# Editing a minibinder against the BRCT domain of a DNA ligase

The target was the BRCT domain of DNA ligase from Orientia tsutsugamushi.

Target sequence: GDNLLLSNQTIVFTGTFATVSRSEIKVQAEKLGAKVGTQVSNNTDLLVVGNKAGNKLQKAQQLGIKIINEEEWIKMVNEL

Starting binder sequence: GEEEEEEEEKEEEKESERLSQAYSAIVLSLIAANGGDYDAVERKLKQAGDDALLFRFRNVVIKLKEEAQ

Predicted starting complex, target first:
């Protein structure tokens, strides 16, 4: 059985990704146990940002939400 | 407002799709050049240290295996 690394995590994706489509990264996150949200809120655990991140990045910074970029997401997933 | 945010998200989705398709073309070419031997391609990508291409390769292989069923 899998140990779901992102179990009980609410993740939001924003911006343009180079290596994966928005639909693919959402499915990937869900397979790892995450819930994918559409808006950043106080219950968001992680924001994953691609290029041209906009207002969602600023909101996450204001709320103190953990932020990683596409490269960090790639490295995390590649280690699974 | 809300219409601008929705239009921005749609543009981000379109661009991500376009860029990932370019990555997929590279991966498919590598698979073909290696006679369809996924393990050989994976070893080469790991040796090259190309995290992004390895990531894309693994996603492409998953889809190819699903399509074969």
């Amino acid at each position: 059985g899998d140990n779901l690394l992102l179990s009980n995590q609410t993740i939001v994706f924003t911006g343009t990704f180079a290596t994966v489509s928005r639909s693919e990264i959402k499915v990937q996150a869900e397979k790892l146990g995450a819930k994918v949200g559409t808006q950043v809120s106080n219950n968001t655990d992680l924001l994953v940002v691609g290029n041209k991140a906009g207002n969602k990045l600023q909101k996450a910074q204001q709320l103190g939400i953990k932020i990683i970029n596409e490269e960090e997401w790639i490295k995390m997933v590649n280690e699974l | 407002g809300e219409e601008e945010e929705e239009e921005e998200e749609k543009e981000e989705e379109k661009e991500s799709e376009r860029l990932s398709q370019a990555y997929s073309a590279i991966v498919l070419s590598l698979i073909a050049a290696n006679g369809g031997d996924y393990d050989a391609v994976e070893r080469k990508l790991k040796q090259a240290g190309d995290d992004a291409l390895l990531f894309r390769f693994r996603n492409v292989v998953i889809k190819l295996k699903e399509e074969a069923q």

All structures and outcomes here were computed by a prediction model rather than measured, so real binding may differ.

## Asn59 to Tyr

We began in the binder's third helix with Asn59 to Tyr. The asparagine only grazed the target's Gln28.

Predicted binding was essentially unchanged, and the starting design remained the parent, the best design so far. The tyrosine lay against target Glu24, and a little packing appeared elsewhere, but binder Lys63 lost its salt bridge to that glutamate. These changes may have been minor, or may have offset each other.

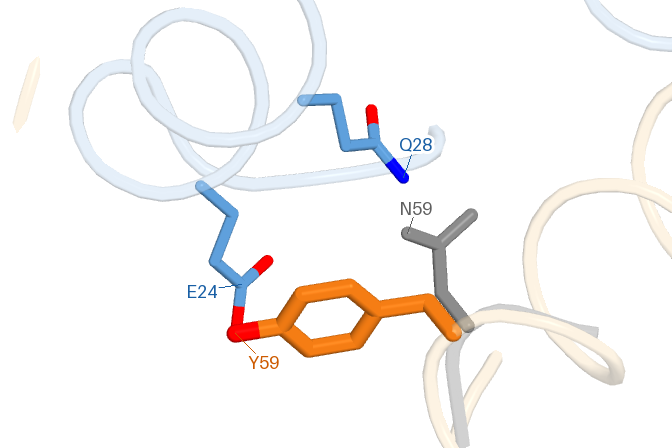
Asn59 to Tyr, with the old side chain in gray, the new one in orange, and target Glu24 and Gln28 in blue. The close-ups each come from a single predicted structure, whose polar contacts are dashed; a bond that most other predictions lack is treated as absent in the text.

## Asp51 to Met

Earlier along the same helix came Asp51 to Met. The aspartate's backbone formed a hydrogen bond with target Asn78.

This variant ranked far worse and was dropped. The binder could no longer be placed reliably on the target. Methionine offers the same backbone, so the trouble presumably lay in exchanging a polar side chain for a hydrophobic one.

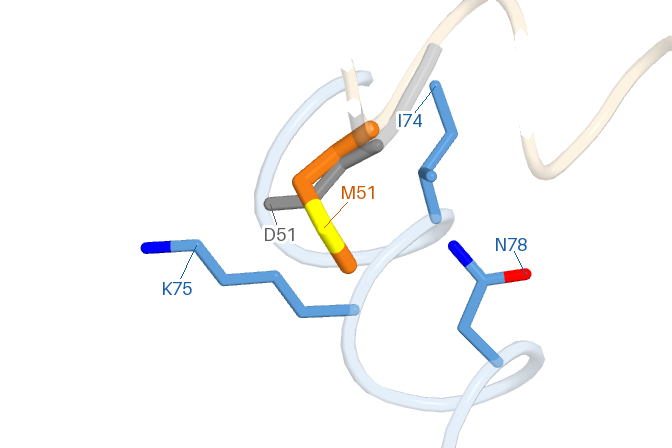
Asp51 to Met beside target Ile74, Lys75 and Asn78.

## Leu54 to Gln

One helical turn on, the edit was Leu54 to Gln, at a binder residue that just brushed target Asn78.

The predicted effect was strongly negative, with no dependable model of the complex, and the leucine stayed. So faint a contact did not explain the loss. Perhaps the leucine helped hold the binder's own helices together.

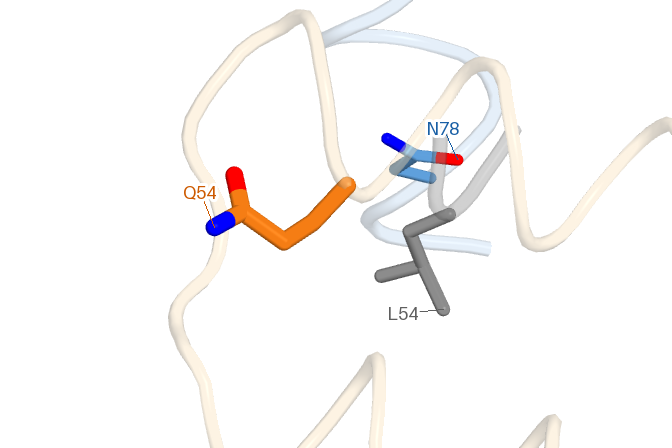
Leu54 to Gln, overlaid on the parent's pose near target Asn78.

## Leu19 to Lys, Tyr23 to Leu and Lys65 to Arg

This variant combined Leu19 to Lys and Tyr23 to Leu in the first helix with Lys65 to Arg in the third. Leu19 rested on Ala18 in a target loop, and Tyr23 covered target Ala18 and Thr19. Lys65 had no lasting contact with the target.

Predicted binding improved, giving us a new parent. Lys19 lay along target Thr16 and Ala18, Leu23 kept the Thr19 contact, and Arg65 stayed off the interface. Binder Ser16 also picked up target Ser21. Lysine's long carbon chain can pack while its charge stays in water, which may have suited this loop, but no single edit could be credited.

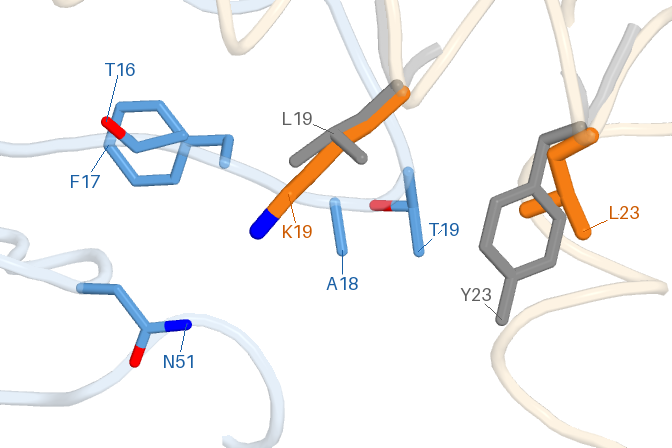
Leu19 to Lys and Tyr23 to Leu, with target Thr16, Phe17, Ala18 and Thr19.

## Asp51 to Gln

On that parent, we returned to the residue whose backbone bonded to target Asn78, this time with Asp51 to Gln.

The variant ranked about the same and was not adopted. Glutamine kept the backbone bond and also reached Asn78 with its side chain, to no evident benefit. Set beside methionine, this suggested that polarity mattered here more than negative charge.

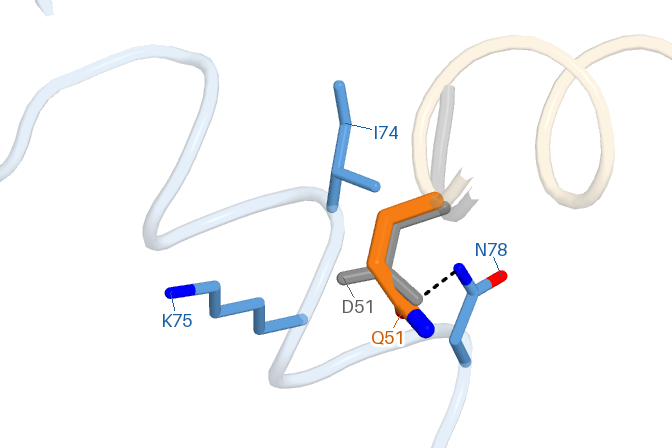
Asp51 to Gln with target Ile74, Lys75 and Asn78.

## Glu17 to Arg

Glu17 to Arg reversed a charge on the binder's first helix, where the glutamate made only glancing contact with target Ser21.

The edit was expected to enhance affinity and was carried forward. The arginine itself still hardly touched Ser21. However, binder Glu13 gained hydrogen bonds to the backbone of target Arg22 and Ser23, and binder Glu5 bonded to target Gln39. The benefit was probably indirect: a positive charge one turn from Glu13 could have steadied this very acidic helix.

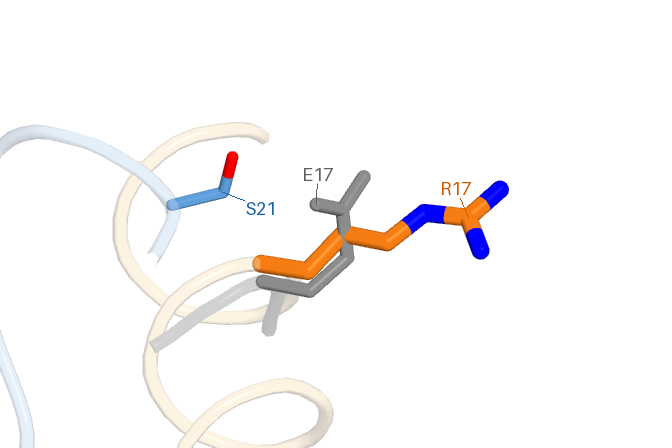
Glu17 to Arg next to target Ser21.

## Glu12 to Arg

Glu12 to Arg made the same reversal earlier in that helix. This glutamate sat against target Gly15, hydrogen-bonded to its backbone, and formed a salt bridge with target Arg22.

Predicted binding was sharply reduced, so the parent stood. No trustworthy bound arrangement emerged. A long, positive side chain facing Arg22 would likely have brought both repulsion and crowding.

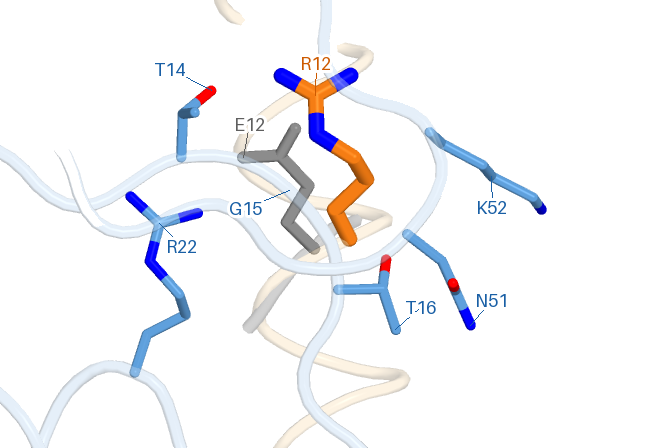
Glu12 to Arg, overlaid on the parent's pose near target Gly15, Thr16, Arg22 and Lys52.

## Ile62 to Glu

Back on the third helix, Ile62 to Glu replaced a residue with no consistent target partner.

The predicted effect was positive, and this variant became the parent. The glutamate formed a salt bridge with target Lys31. Most likely, an idle position had gained both the charge and the reach to engage that lysine.

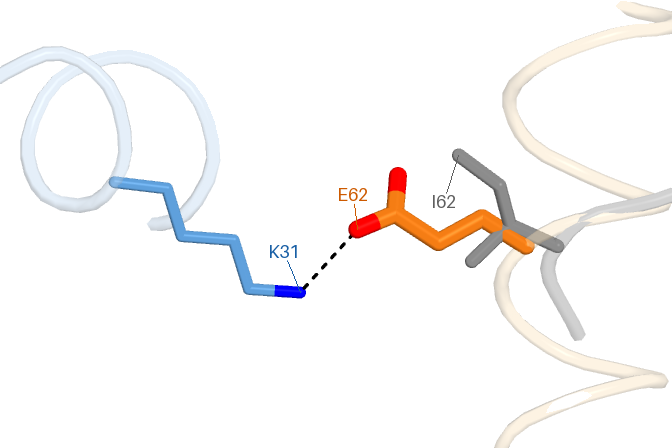
Ile62 to Glu with target Lys31.

## Glu2 to Pro, Glu12 to Ala, Asn59 to Ile and Lys63 to Glu

Four edits then came together: Glu2 to Pro, Glu12 to Ala, Asn59 to Ile and Lys63 to Glu. Glu2 was away from the interface, while Glu12 engaged target Gly15 and Arg22. Asn59 skimmed target Gln28, and Lys63 formed a salt bridge with target Glu24.

The combination ranked better, and all four edits were kept. Ile59 now packed against target Val20, and Pro2 made no steady contact. Ala12 only brushed the old partners, Glu63 sat near the like-charged Glu24, and binder Glu5 lost its bond to target Gln39.

The new hydrophobic contact may have outweighed those losses, though it was not tested alone. Evidently the salt bridge at position 12 was dispensable in this setting, which suggested that arginine had done more harm there than simply removing it.

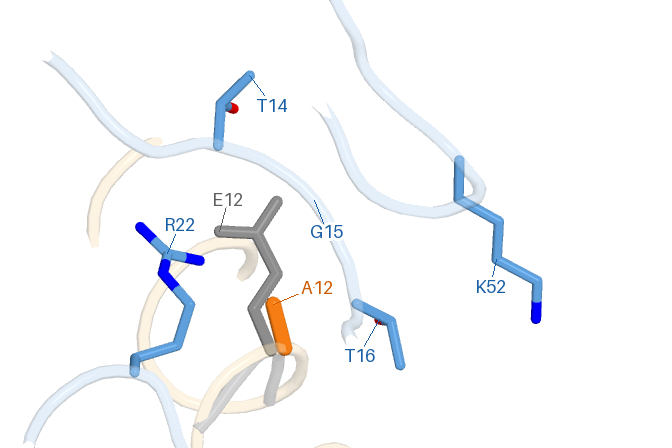
Glu12 to Ala near target Gly15, Thr16 and Arg22.

## Ser16 to Asn

Ser16 to Asn modestly enlarged a residue on the first helix. The serine hydrogen-bonded to the backbone of target Phe17 and nestled against Phe17 and Ser21.

This edit was expected to reduce affinity greatly and was discarded. Asparagine kept the backbone bond but touched target Ala18 in place of Ser21. Binder Glu13 lost its bonds to target Ser23, and binder Ser20 came off target Thr19. Even a little extra bulk seemed to unsettle the helix against the loop.

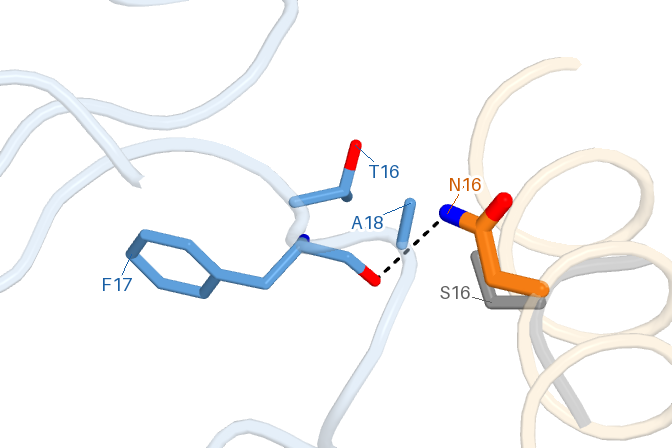
Ser16 to Asn near target Thr16, Phe17 and Ala18, with the parent overlaid on the variant's pose.

## Glu13 to Gln, Phe55 to Ile and Glu62 to Asp

Next came Glu13 to Gln, Phe55 to Ile and Glu62 to Asp. Glu13 bonded to target Arg22 and Ser23, and Glu62 paired with target Lys31. Phe55 sat between the target's loop and helices, touching Thr19, Val20, Gln28, Trp73, Ile74 and Val77.

The variant ranked far below the parent, which was retained. Gln13 still touched Arg22 but lost the hydrogen bonds, and Ile55 reached only Val20, Ile74 and Val77. The shorter Asp62 missed Lys31, and binder Glu66 lost its own bridge to that lysine. An underfilled pocket and weaker polar anchoring could both have contributed.

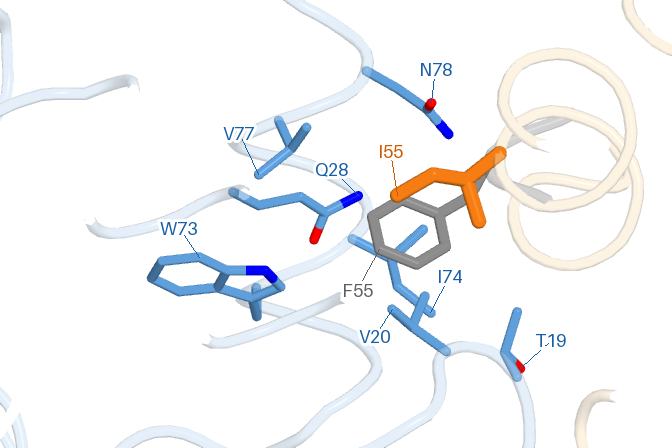
Phe55 to Ile among target Thr19, Val20, Gln28, Trp73, Ile74 and Val77.

## Arg58 to Tyr

Arg58 to Tyr altered a third-helix residue that hydrogen-bonded to the backbone of target Asn78.

Predicted binding fell steeply, and the arginine was kept. Tyrosine made only a passing contact with Asn78. That residue lies at the end of a target helix, where exposed carbonyls probably suited a flexible, positive donor better than a rigid ring.

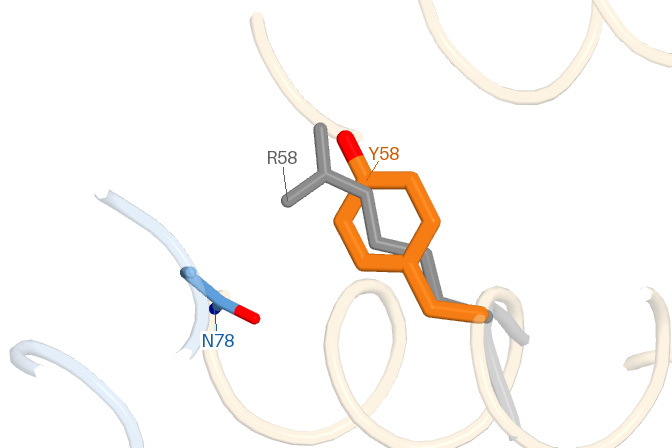
Arg58 to Tyr beside target Asn78.

## Glu9 to Leu, Ser20 to Thr and Arg58 to Met

Glu9 to Leu, Ser20 to Thr and Arg58 to Met spanned both contacting helices. Glu9 formed salt bridges with target Arg22 and Lys56, Ser20 lay against target Thr19 and Val20, and Arg58 bonded to the backbone of target Asn78.

Together they had a large negative predicted effect, and none was kept. The complex was too uncertain to read contacts from. Neither leucine nor methionine could supply the old polar interactions, and threonine might have crowded the loop, but their shares could not be separated.

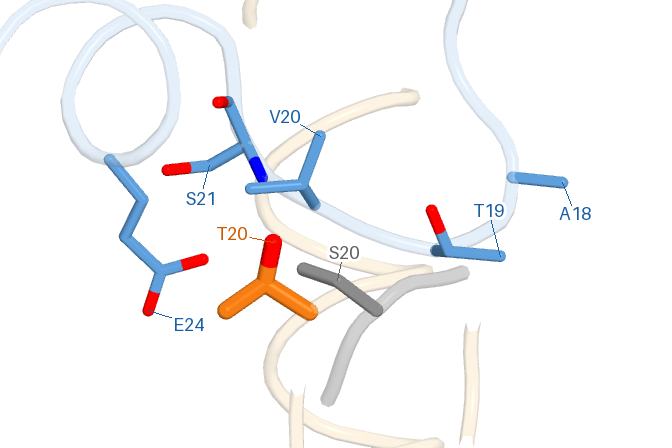
Ser20 to Thr, overlaid on the parent's pose near target Thr19, Val20 and Ser21.

## Lys19 to Tyr, Leu23 to Tyr, Phe55 to Leu and Glu63 to Arg

Another variant carried Lys19 to Tyr, Leu23 to Tyr, Phe55 to Leu and Glu63 to Arg. Lys19 and Leu23 touched target Ala18 and Thr19 respectively, Phe55 filled the pocket by target Trp73, and Glu63 lay near target Glu24.

It ranked much worse and was set aside, with no convincing placement on the target. Losing the Phe55 ring was a plausible cause, as was bulk at binder position 19. Tyr23 seemed less suspect, since the starting design had accommodated it.

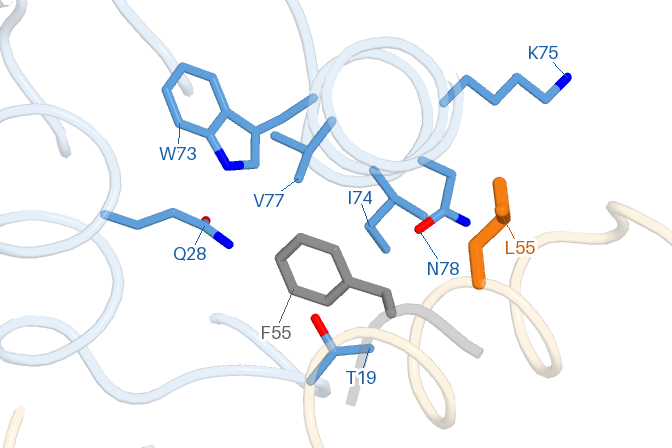
Phe55 to Leu, overlaid on the parent's pose among target Gln28, Trp73, Ile74 and Val77.

## Ser16 to Tyr

Ser16 to Tyr put a ring where the binder's serine had bonded to the backbone of target Phe17 and touched target Ser21.

Predicted binding was greatly reduced, leaving the parent in place. Tyrosine spread over the target loop from Ala18 to Ser21 but lacked the backbone bond. Binder Glu9 lost its bridge to target Lys56, and binder Glu13 and Lys19 lost packing. As with asparagine, a larger residue apparently disturbed its neighbours.

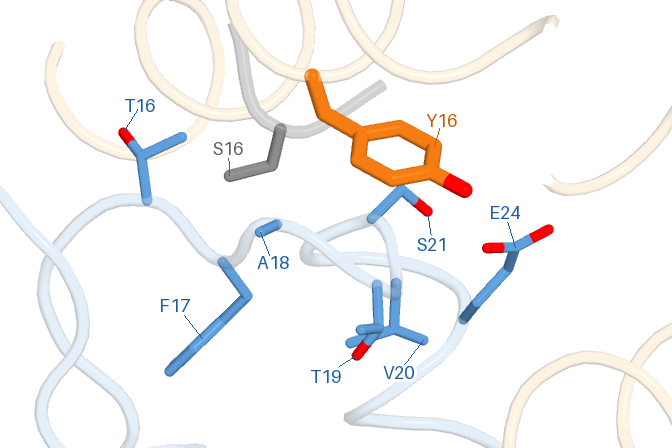
Ser16 to Tyr along the target loop from Thr16 to Ser21.

## Ser20 to Gln

One turn along, Ser20 to Gln lengthened the small binder residue that sat against target Thr19 and Val20.

The predicted effect was heavily negative, and serine stayed. Glutamine kept that packing and added hydrogen bonds to the backbone of target Phe17 and Val20. Meanwhile, binder Glu9 lost its salt bridges, and binder Glu13 lost its bond to the backbone of target Arg22. Making room for the glutamine probably cost the helix its anchors farther along.

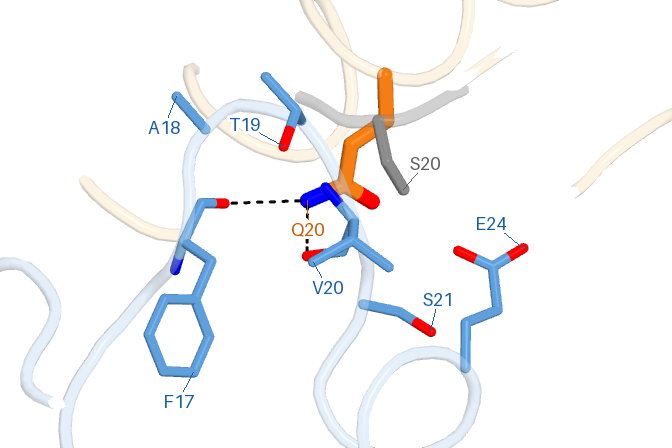
Ser20 to Gln with target Phe17, Thr19 and Val20.

## Glu63 to Arg

Here we had Glu63 to Arg alone, at the third-helix position that held a negative charge close to target Glu24.

Expected affinity hardly moved, and the parent kept its glutamate. Arginine did form a salt bridge with Glu24. Water may have screened this pairing, making the charge at position 63 a minor matter.

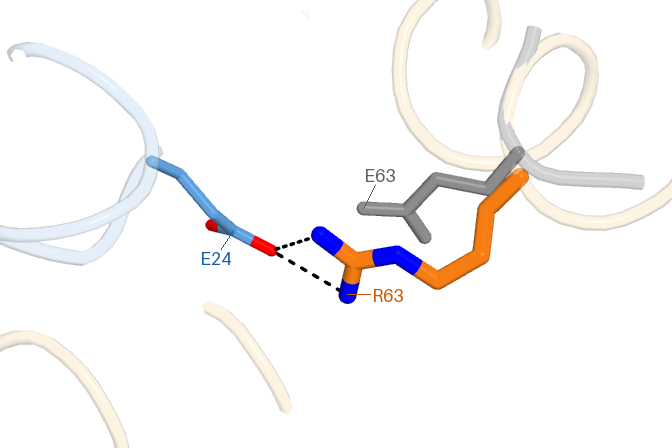
Glu63 to Arg beside target Glu24.

## Glu9 to Tyr, Ala52 to Lys, Arg56 to Tyr and Ile59 to Arg

This variant joined Glu9 to Tyr with Ala52 to Lys, Arg56 to Tyr and Ile59 to Arg. Glu9 paired with target Arg22 and Lys56, and Ala52 lightly touched target Thr19 and Ile74. Arg56 bonded to the Thr19 backbone and bridged to target Glu24, while Ile59 covered target Val20.

It ranked far worse and was not taken forward. Without a reliable model of the complex, the cause stayed open. Removing charged anchors and putting new charges beside the hydrophobic patch could each have hurt.

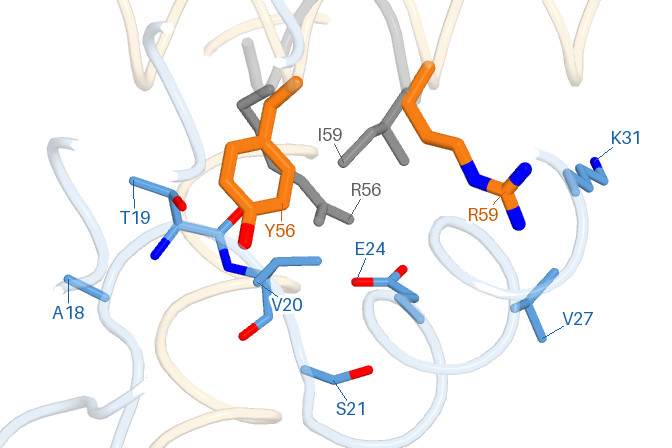
Arg56 to Tyr and Ile59 to Arg, overlaid on the parent's pose near target Thr19, Val20 and Glu24.

## Ser16 to Leu, Arg17 to Tyr, Phe55 to Gln and Glu63 to Arg

Ser16 to Leu came with Arg17 to Tyr, Phe55 to Gln and Glu63 to Arg. Ser16 bonded to the backbone of target Phe17, and Arg17 grazed target Ser21 and Ser23. Phe55 occupied its pocket, and Glu63 neighboured target Glu24.

Predicted binding was severely reduced, and the parent held. The binder shifted on the target. Leu16 lacked the backbone bond, Tyr17 had no steady partner, and Gln55 bonded to target Gln28 but lost much of the ring's packing. Arg63 bridged to Glu24 and binder Glu8 to target Lys52, while binder Glu9 lost its bridges. The new polar contacts apparently could not replace the original fit.

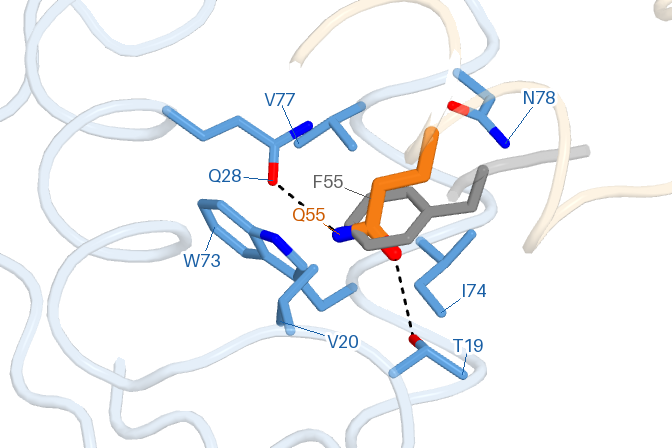
Phe55 to Gln among target Val20, Gln28, Trp73, Ile74 and Val77.

## What this target wanted from a binder

The best design overall ranked far better than the start and had a confidently predicted interface. It carried Glu2 to Pro, Glu12 to Ala, Glu17 to Arg, Leu19 to Lys, Tyr23 to Leu, Asn59 to Ile, Ile62 to Glu, Lys63 to Glu and Lys65 to Arg.

Final binder sequence: GPEEEEEEEKEAEKESRRKSQALSAIVLSLIAANGGDYDAVERKLKQAGDDALLFRFRIVVEELREEAQ

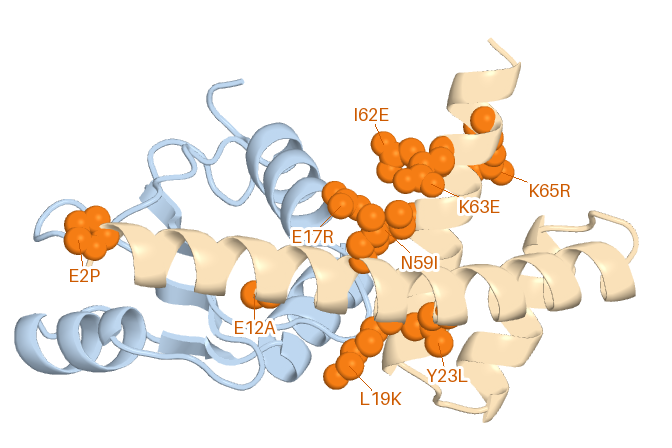
The final complex, with the target in pale blue, the binder in pale orange, and side chains that differ from the start as orange spheres.

On the binder's first helix, the predictions favored small serines at 16 and 20 against the target loop. Around them, they favored Glu9 facing target Arg22 and Lys56, Glu13 bonding to target Arg22 and Ser23, and arginine at 17.

On the third helix, they favored an aromatic Phe55 in the pocket and a hydrophobic Ile59 over target Val20, although the evidence for both came from combined edits. They also favored a polar residue at 51, leucine at 54, arginines at 56 and 58 reaching the target's backbone, and glutamate at 62 opposite target Lys31.

The predictions argued against enlarging either serine, placing arginine at 12, or trading the polar anchors for hydrophobic side chains. An added hydrogen bond or salt bridge did not guarantee a better rank, least of all when the contacts around it were lost.